# Designing a minibinder for a Thermococcus Cgi121-like subunit

The target is the Cgi121-like subunit of the KEOPS complex from Thermococcus.

Target sequence: MGGFEVIAVKVREAEKIVPKIGGDVQIVSAPCYEAVVHAAVLALRAFQRGTNRAKTLGGELLLRLSGRLQIKDAIKENGIKEGLNYLVIFDGGDPELKLKELGLRKANPVHCDPEKLKPLMEKSALVEAL

Starting binder: NKEKELINKVIKKFLKVLPPELQKELKETVKEVGKKLTPYVVLMAFLLIVLKSNVPGFDKDKALDLYEEMQKEVVRKSQ

In silico complex, binder last:
């Protein structure tokens, strides 16, 4: 099975990074690491089955993470922001090389409290049901 | 209690697809969580165990198929 990597990163000057991401490499803001992992699995599996709504894995990740139906809304909610973000690599690239190319520093992930898992997973399921 | 029944069903299904080493990991995680256990916690524990695993011959794709099936069932029964 094709895989992915999720790496917590510290973002400064998000606008300078935006032109360097997209397609199979995405940076998202999220409440916790587990939200991103779940959404990434669902995005990858959607592409493997041809049930994706977005044109790219990065776009599908944003839809699954946000529970939005349109990319513009997903970007507003979970797109790259200053501070703690998650770099998601679907293309099999070397994580350390990607960090260097993007000028990003690795950070410690924030983990979900158990009570936060339900609403996060339910958001991702709404995209699948539509 | 319907939530407890769902938790037990999800655990039982996940254990059936895991090799012994990963069965042990899931059981230990479930025990450590204790009374805060929910079907969503079980789903996430399973997902992380599968994604991190390096057990030769383990069919991760089959496990992820089951993950998706069970997360859909958990969401459906929560509505």
């Amino acid at each position: 099975m094709g895989g992915f990597e999720v790496i917590a990163v510290k973002v400064r000057e998000a606008e300078k990074i935006v032109p360097k991401i997209g397609g199979d490499v995405q940076i998202v803001s999220a409440p916790c690491y587990e939200a991103v992992v779940h959404a990434a699995v669902l995005a990858l599996r959607a592409f493997q089955r041809g049930t994706n709504r977005a044109k790219t894995l990065g776009g599908e990740l944003l839809l699954r993470l946000s529970g939005r139906l349109q990319i513009k809304d997903a970007i507003k909610e979970n797109g790259i922001k200053e501070g703690l973000n998650y770099l998601v690599i679907f293309d099999g690239g070397d994580p350390e090389l990607k960090l260097k190319e993007l000028g990003l520093r690795k950070a410690n992930p924030v983990h979900c409290d158990p009570e936060k898992l339900k609403p996060l997973m339910e958001k991702s399921a709404l995209v699948e049901a539509l | 209690n319907k939530e407890k029944e769902l938790i037990n069903k999800v655990i039982k299904k996940f254990l059936k697809v895991l090799p012994p080493e990963l069965q042990k990991e899931l059981k230990e995680t479930v025990k450590e969580v204790g009374k805060k256990l929910t079907p969503y916690v079980v789903l996430m524990a399973f997902l992380l165990i599968v994604l991190k695993s390096n057990v030769p011959g383990f069919d991760k794709d089959k496990a992820l198929d089951l993950y998706e099936e069970m997360q859909k069932e958990v969401v459906r029964k929560s509505q």

Every structure and binding outcome here is computed, not measured.

## Trial 1: M44E/L47A

Does M44E/L47A make the binder–target association less stable?

Prediction: Yes, much less stable.

In the starting design, our current lead, Met44 lies against target Glu34, Leu117 and Met121, and Leu47 against target Val37 and Val41. The variant cannot be placed reliably. Adding charge and removing bulk probably spoil this greasy patch, though either swap could dominate.

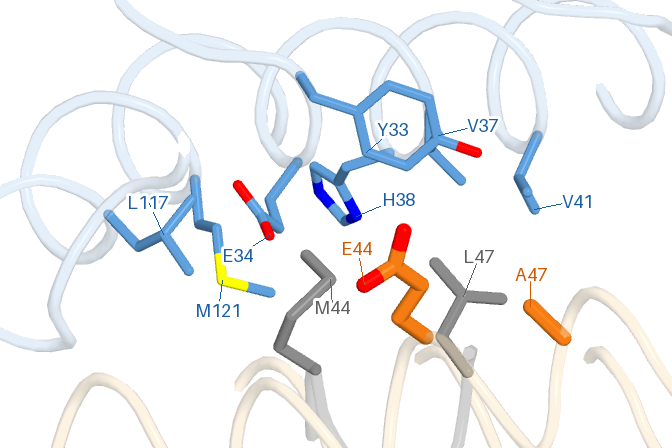
M44E/L47A near target Glu34, Val37, Val41, Leu117 and Met121, with old side chains gray, new ones orange and target residues blue. Dashes in these pictures mark polar contacts in a single prediction; a bond that most other predictions lack is treated as absent in the text.

## Trial 2: E68D/V75E

Is E68D/V75E expected to increase affinity for the target?

Prediction: No, a large decrease is expected.

Asp68 keeps the salt bridges to target Arg45 and Arg49 but, being shorter than glutamate, loses the packing against Leu42 and Arg45. Glu75 gives up valine's contact with target Ala125 and sits beside Glu122, where like charges may repel.

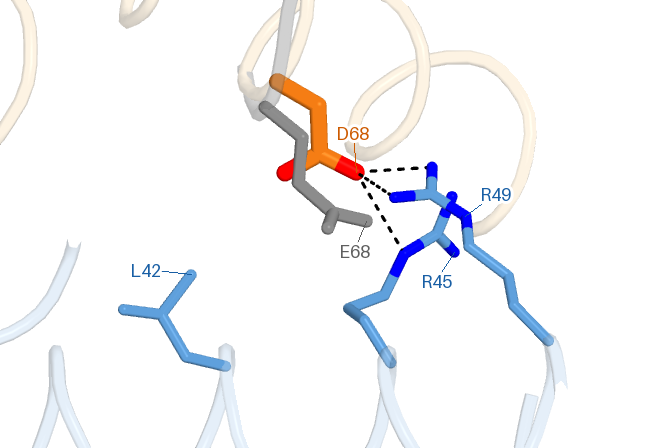
E68D beside target Leu42, Arg45 and Arg49.

## Trial 3: L48F

Would one anticipate the L48F variant to bind less well than the current lead?

Prediction: No, comparable binding is anticipated.

Leu48 only grazes target Tyr33, Glu34 and Val37, whereas the larger phenylalanine settles against them. Losses elsewhere, including binder Tyr40's hydrogen bond to target Glu122, may offset this. The starting design stays.

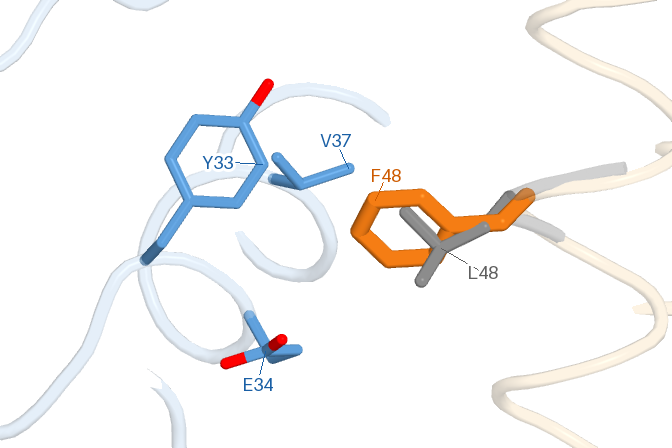
L48F beside target Tyr33, Glu34 and Val37.

## Trial 4: Y40N/Y67E

Does Y40N/Y67E leave affinity intact?

Prediction: No, affinity drops sharply.

Binder Tyr40 covers target Leu117, Lys118, Met121 and Glu122, hydrogen-bonding to the last, while Tyr67 leans on and hydrogen-bonds to target His38. Without both rings, no dependable binding arrangement emerges. The smaller polar replacements presumably cannot cover the same surface.

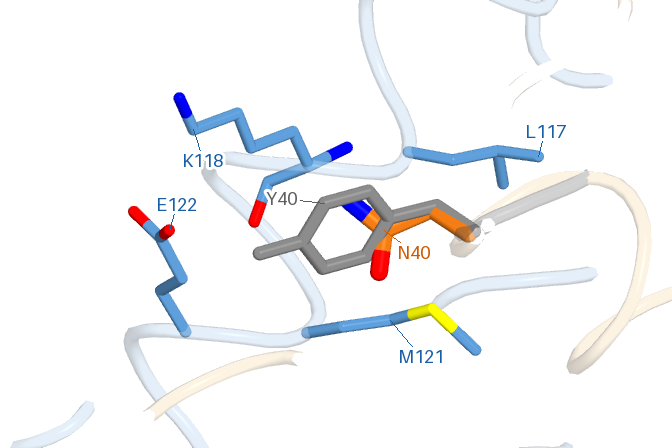
Y40N, overlaid on the earlier pose, near target Leu117, Lys118, Met121 and Glu122.

## Trial 5: V33M/E68Q

Can V33M/E68Q be regarded as beneficial for engaging the target?

Prediction: Yes, it is beneficial.

Binder Val33 has no consistent target contact, but the longer methionine just reaches target Pro114. Gln68 preserves glutamate's packing and trades its salt bridges with target Arg45 and Arg49 for hydrogen bonds. This variant becomes the current lead.

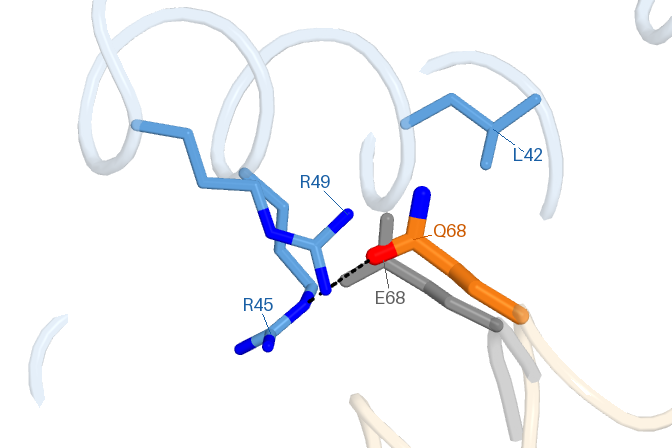
E68Q beside target Leu42, Arg45 and Arg49.

## Trial 6: Q68E

Does Q68E make this a better or a worse binder?

Prediction: Neither; it stays comparable.

Glutamate restores both salt bridges and still rests against target Leu42 and Arg45. Charge seems optional here, which points to Met33 as the source of the previous gain, despite its light contact. The current lead keeps Gln68.

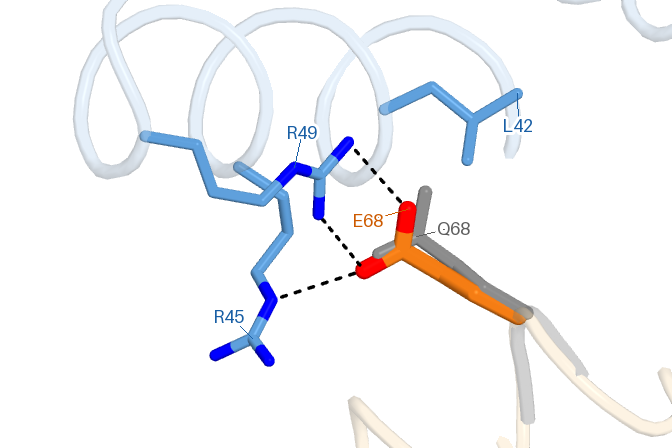
Q68E beside target Leu42, Arg45 and Arg49.

## Trial 7: L48N/K60R

Does L48N/K60R make the association less stable?

Prediction: Yes, it becomes less stable.

Asn48 loses leucine's light touch on target Tyr33 and Val37. Arg60, like the lysine before it, only brushes the target's N-terminus. The lost hydrophobic contact is a plausible cause, but the swaps are not separated.

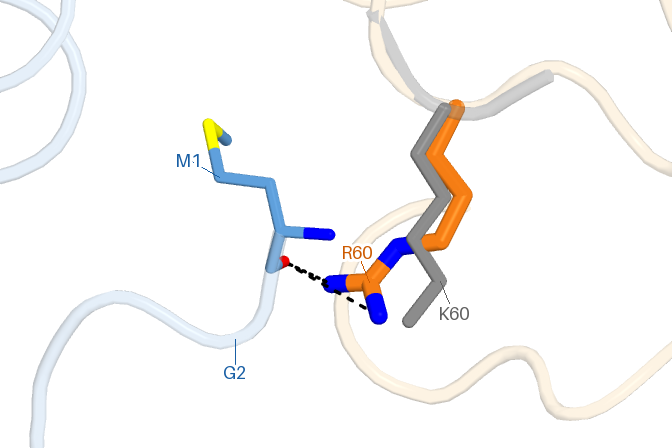
K60R near target Met1 and Gly2.

## Trial 8: Y67P/K72N

Is Y67P/K72N expected to increase affinity?

Prediction: No, a steep decrease is expected.

Binder Tyr67 engages target His38, while Lys72 makes only glancing contact with target Glu128. The variant's placement is uncertain. Proline both removes the ring and tends to break helices, making it the likelier culprit.

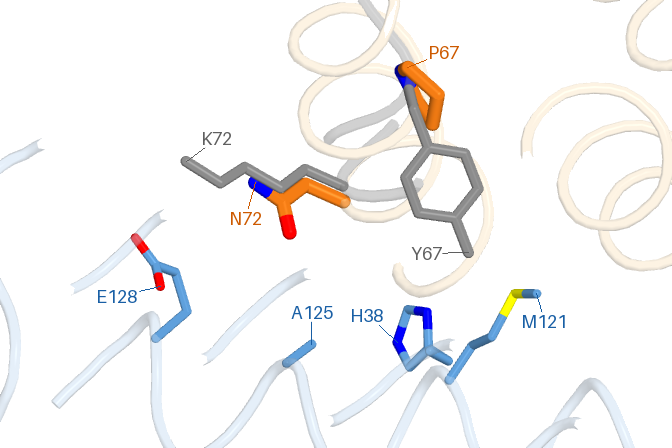
Y67P/K72N, overlaid on the earlier pose, near target His38 and Glu128.

## Trial 9: L51K/V75A

Would one anticipate the L51K/V75A variant to bind less well than the current lead?

Prediction: Yes, far weaker binding is anticipated.

Leu51 nestles against target Phe4 and Val41. Lysine shifts from Val41 to Val37, bringing charge into nonpolar surroundings. Ala75 no longer reaches target Ala125, and several binder contacts with target Arg45 disappear. Both swaps may contribute.

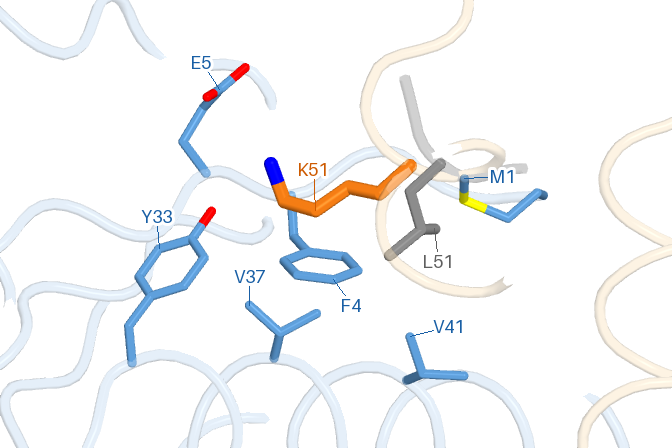
L51K among target Phe4, Val37 and Val41.

## Trial 10: L43Y

Does L43Y leave affinity intact?

Prediction: No, affinity drops substantially.

Both leucine and tyrosine touch target Met121, but binder Gln71 now loses its packing against target His38 and Met121. The ring may crowd its neighbors, although the contacts do not fully explain so large a loss.

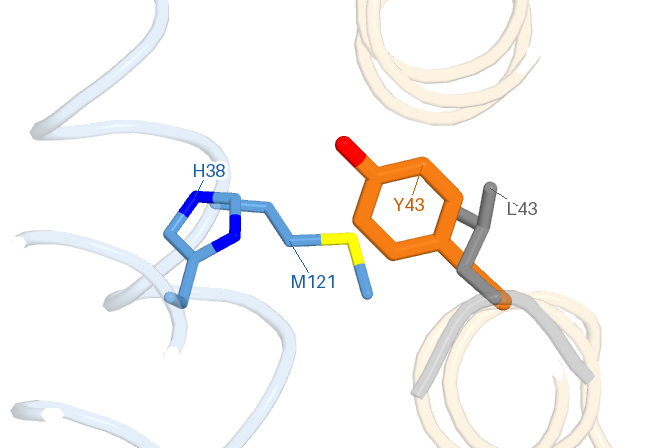
L43Y beside target His38 and Met121.

## Trial 11: L48F/Q71Y

Can L48F/Q71Y be regarded as beneficial for engaging the target?

Prediction: Yes, it is beneficial.

Phe48 again settles against target Tyr33, Glu34 and Val37. Tyr71 extends glutamine's footprint from target His38 and Met121 to Leu42, Ala125 and Glu128, hydrogen-bonding to Ser124 and the Ala125 backbone. Since L48F alone made little difference earlier, the tyrosine probably matters more, though the two may cooperate. Both join the current lead.

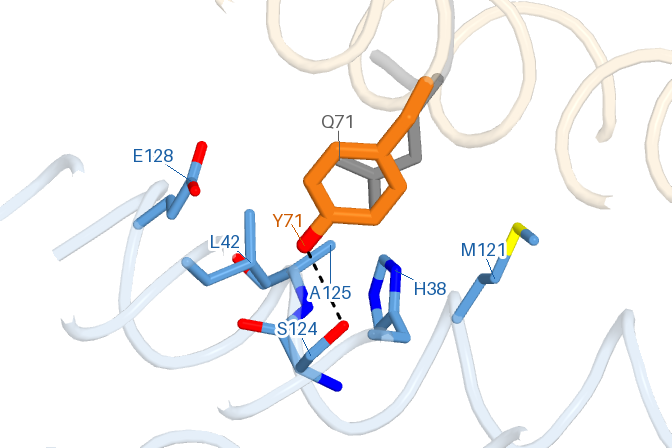
Q71Y among target His38, Leu42, Met121, Ser124, Ala125 and Glu128.

## Trial 12: Q68E

Does Q68E now make this a better or a worse binder?

Prediction: A better binder.

In the current lead, Gln68 has turned from the target's arginines to hydrogen-bond with its Glu128. Glutamate returns to Arg45 and Arg49, forming salt bridges, and binder Tyr71 gains a hydrogen bond to target His38. Charge may now help because glutamine no longer engages the arginines, so a swap's value can depend on its neighbors. Glu68 is carried forward.

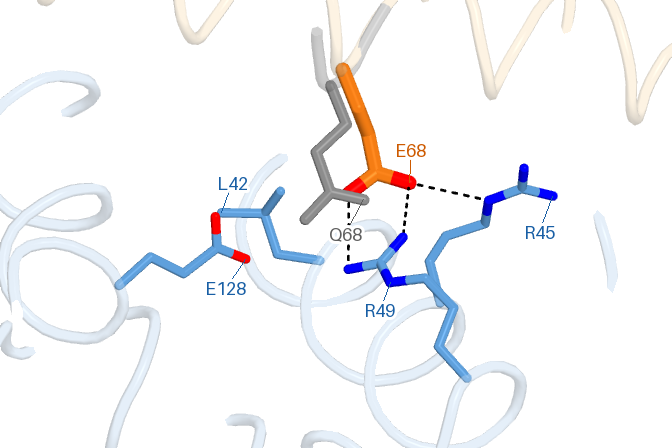
Q68E among target Leu42, Arg45, Arg49 and Glu128.

## Trial 13: L51I/L64W

Does L51I/L64W make the association less stable?

Prediction: Yes, far less stable.

Ile51 leaves leucine's partners, target Met1 and Val41, for Phe4, Tyr33 and Val37. Trp64 abandons target Arg45 for Phe4 and Val41, and binder Leu47 loses Val41. Both swaps stay hydrophobic, so shape is the likely problem, with tryptophan perhaps displacing its neighbors.

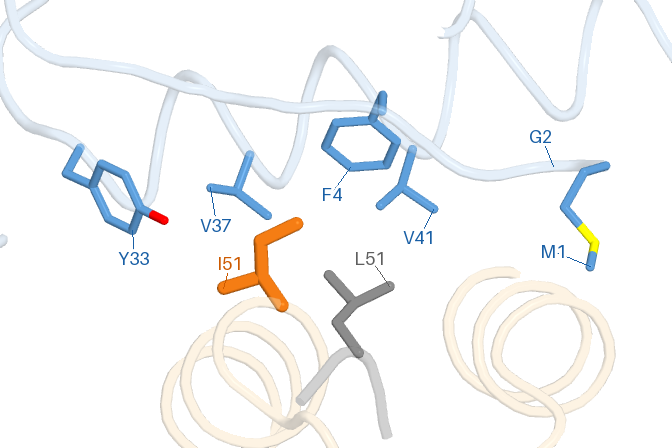
L51I among target Met1, Phe4, Tyr33, Val37 and Val41.

## Trial 14: Y71R

Is Y71R expected to increase affinity?

Prediction: No, a large decrease is expected.

Arginine gains a salt bridge to target Glu128 and a hydrogen bond to Ser124, but loses tyrosine's contacts with Ala125 and its hydrogen bond to His38. A flexible, charged chain apparently cannot replace the ring's fit.

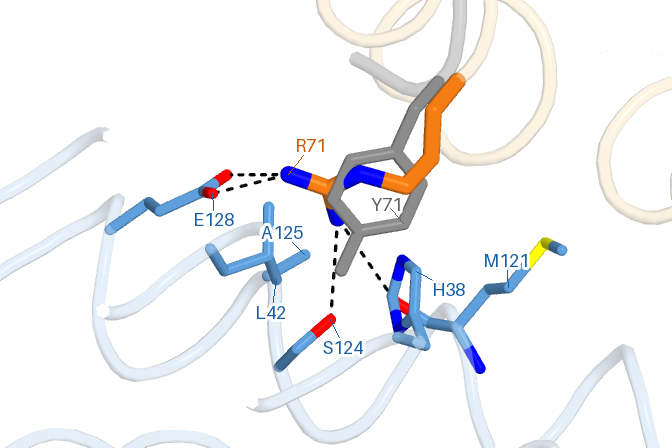
Y71R among target His38, Met121, Ser124, Ala125 and Glu128.

## Trial 15: L47F/D61E

Would one anticipate the L47F/D61E variant to bind less well than the current lead?

Prediction: Yes, weaker binding is anticipated.

Phe47 keeps target Val41 and adds His38, but binder Met44 and Phe48 lose target Glu34 and Tyr33, respectively. Glu61 retains aspartate's salt bridge to target Arg45 without the backbone hydrogen bond. Either added bulk or added length could be responsible.

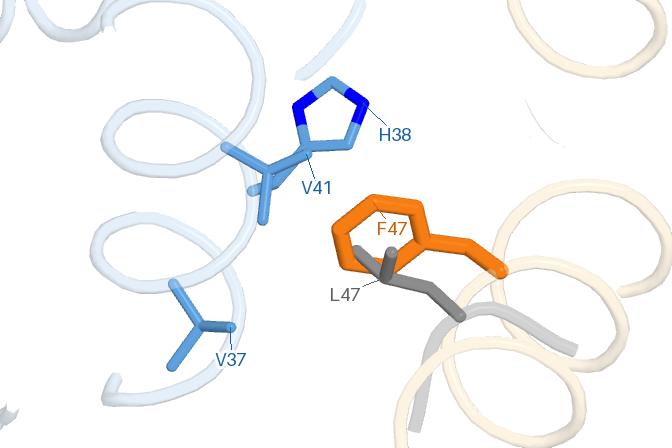
L47F beside target Val37, His38 and Val41.

## Trial 16: L64Q

Does L64Q leave affinity intact?

Prediction: No, affinity falls steeply.

Leu64 rests against target Arg45. With glutamine, the binder is modelled in a different orientation, where Gln64 hydrogen-bonds to target Lys118. Leucine's nonpolar contact may help hold the original arrangement.

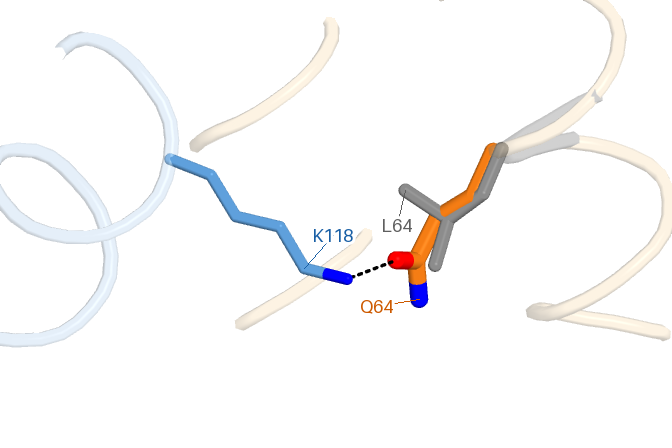
L64Q near target Lys118, with the old binder overlaid on the new pose.

## What this target wants from a binder

The best design comes from trial 12. It differs from the start by V33M/L48F/Q71Y and is predicted to bind far better, with a confidently modelled interface.

Final binder: NKEKELINKVIKKFLKVLPPELQKELKETVKEMGKKLTPYVVLMAFLFIVLKSNVPGFDKDKALDLYEEMYKEVVRKSQ

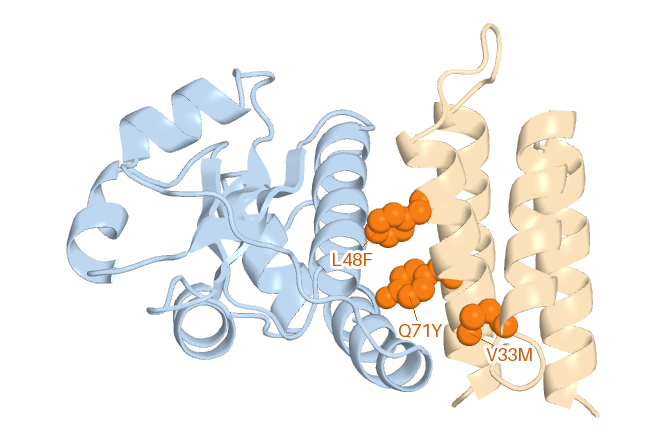
The final complex, with the target pale blue, the binder pale orange and side chains that differ from the start as orange spheres.

On the binder's third helix, the predictions favor Tyr40 followed by hydrophobic Leu43, Met44, Leu47 and Leu51, covering the target surface around Val41, Leu117 and Met121. Position 48 accepts leucine or phenylalanine, and Met33, on the preceding helix, reaches target Pro114.

On the fourth helix, they favor Tyr67 and Tyr71 at target His38, with Tyr71 also spanning Leu42, Met121 and Ala125, and Val75 against Ala125. Binder Asp61, Asp65 and Glu68 supply negative charge around target Arg45, with Glu68 also reaching Arg49 and Leu64 providing nonpolar contact.

The predictions disfavor tyrosine at binder position 43, glutamine at 64 and arginine at 71. Paired swaps, where blame is less certain, also warn against charging or shrinking the hydrophobic patch, removing the tyrosines, crowding the leucines and putting proline in a helix.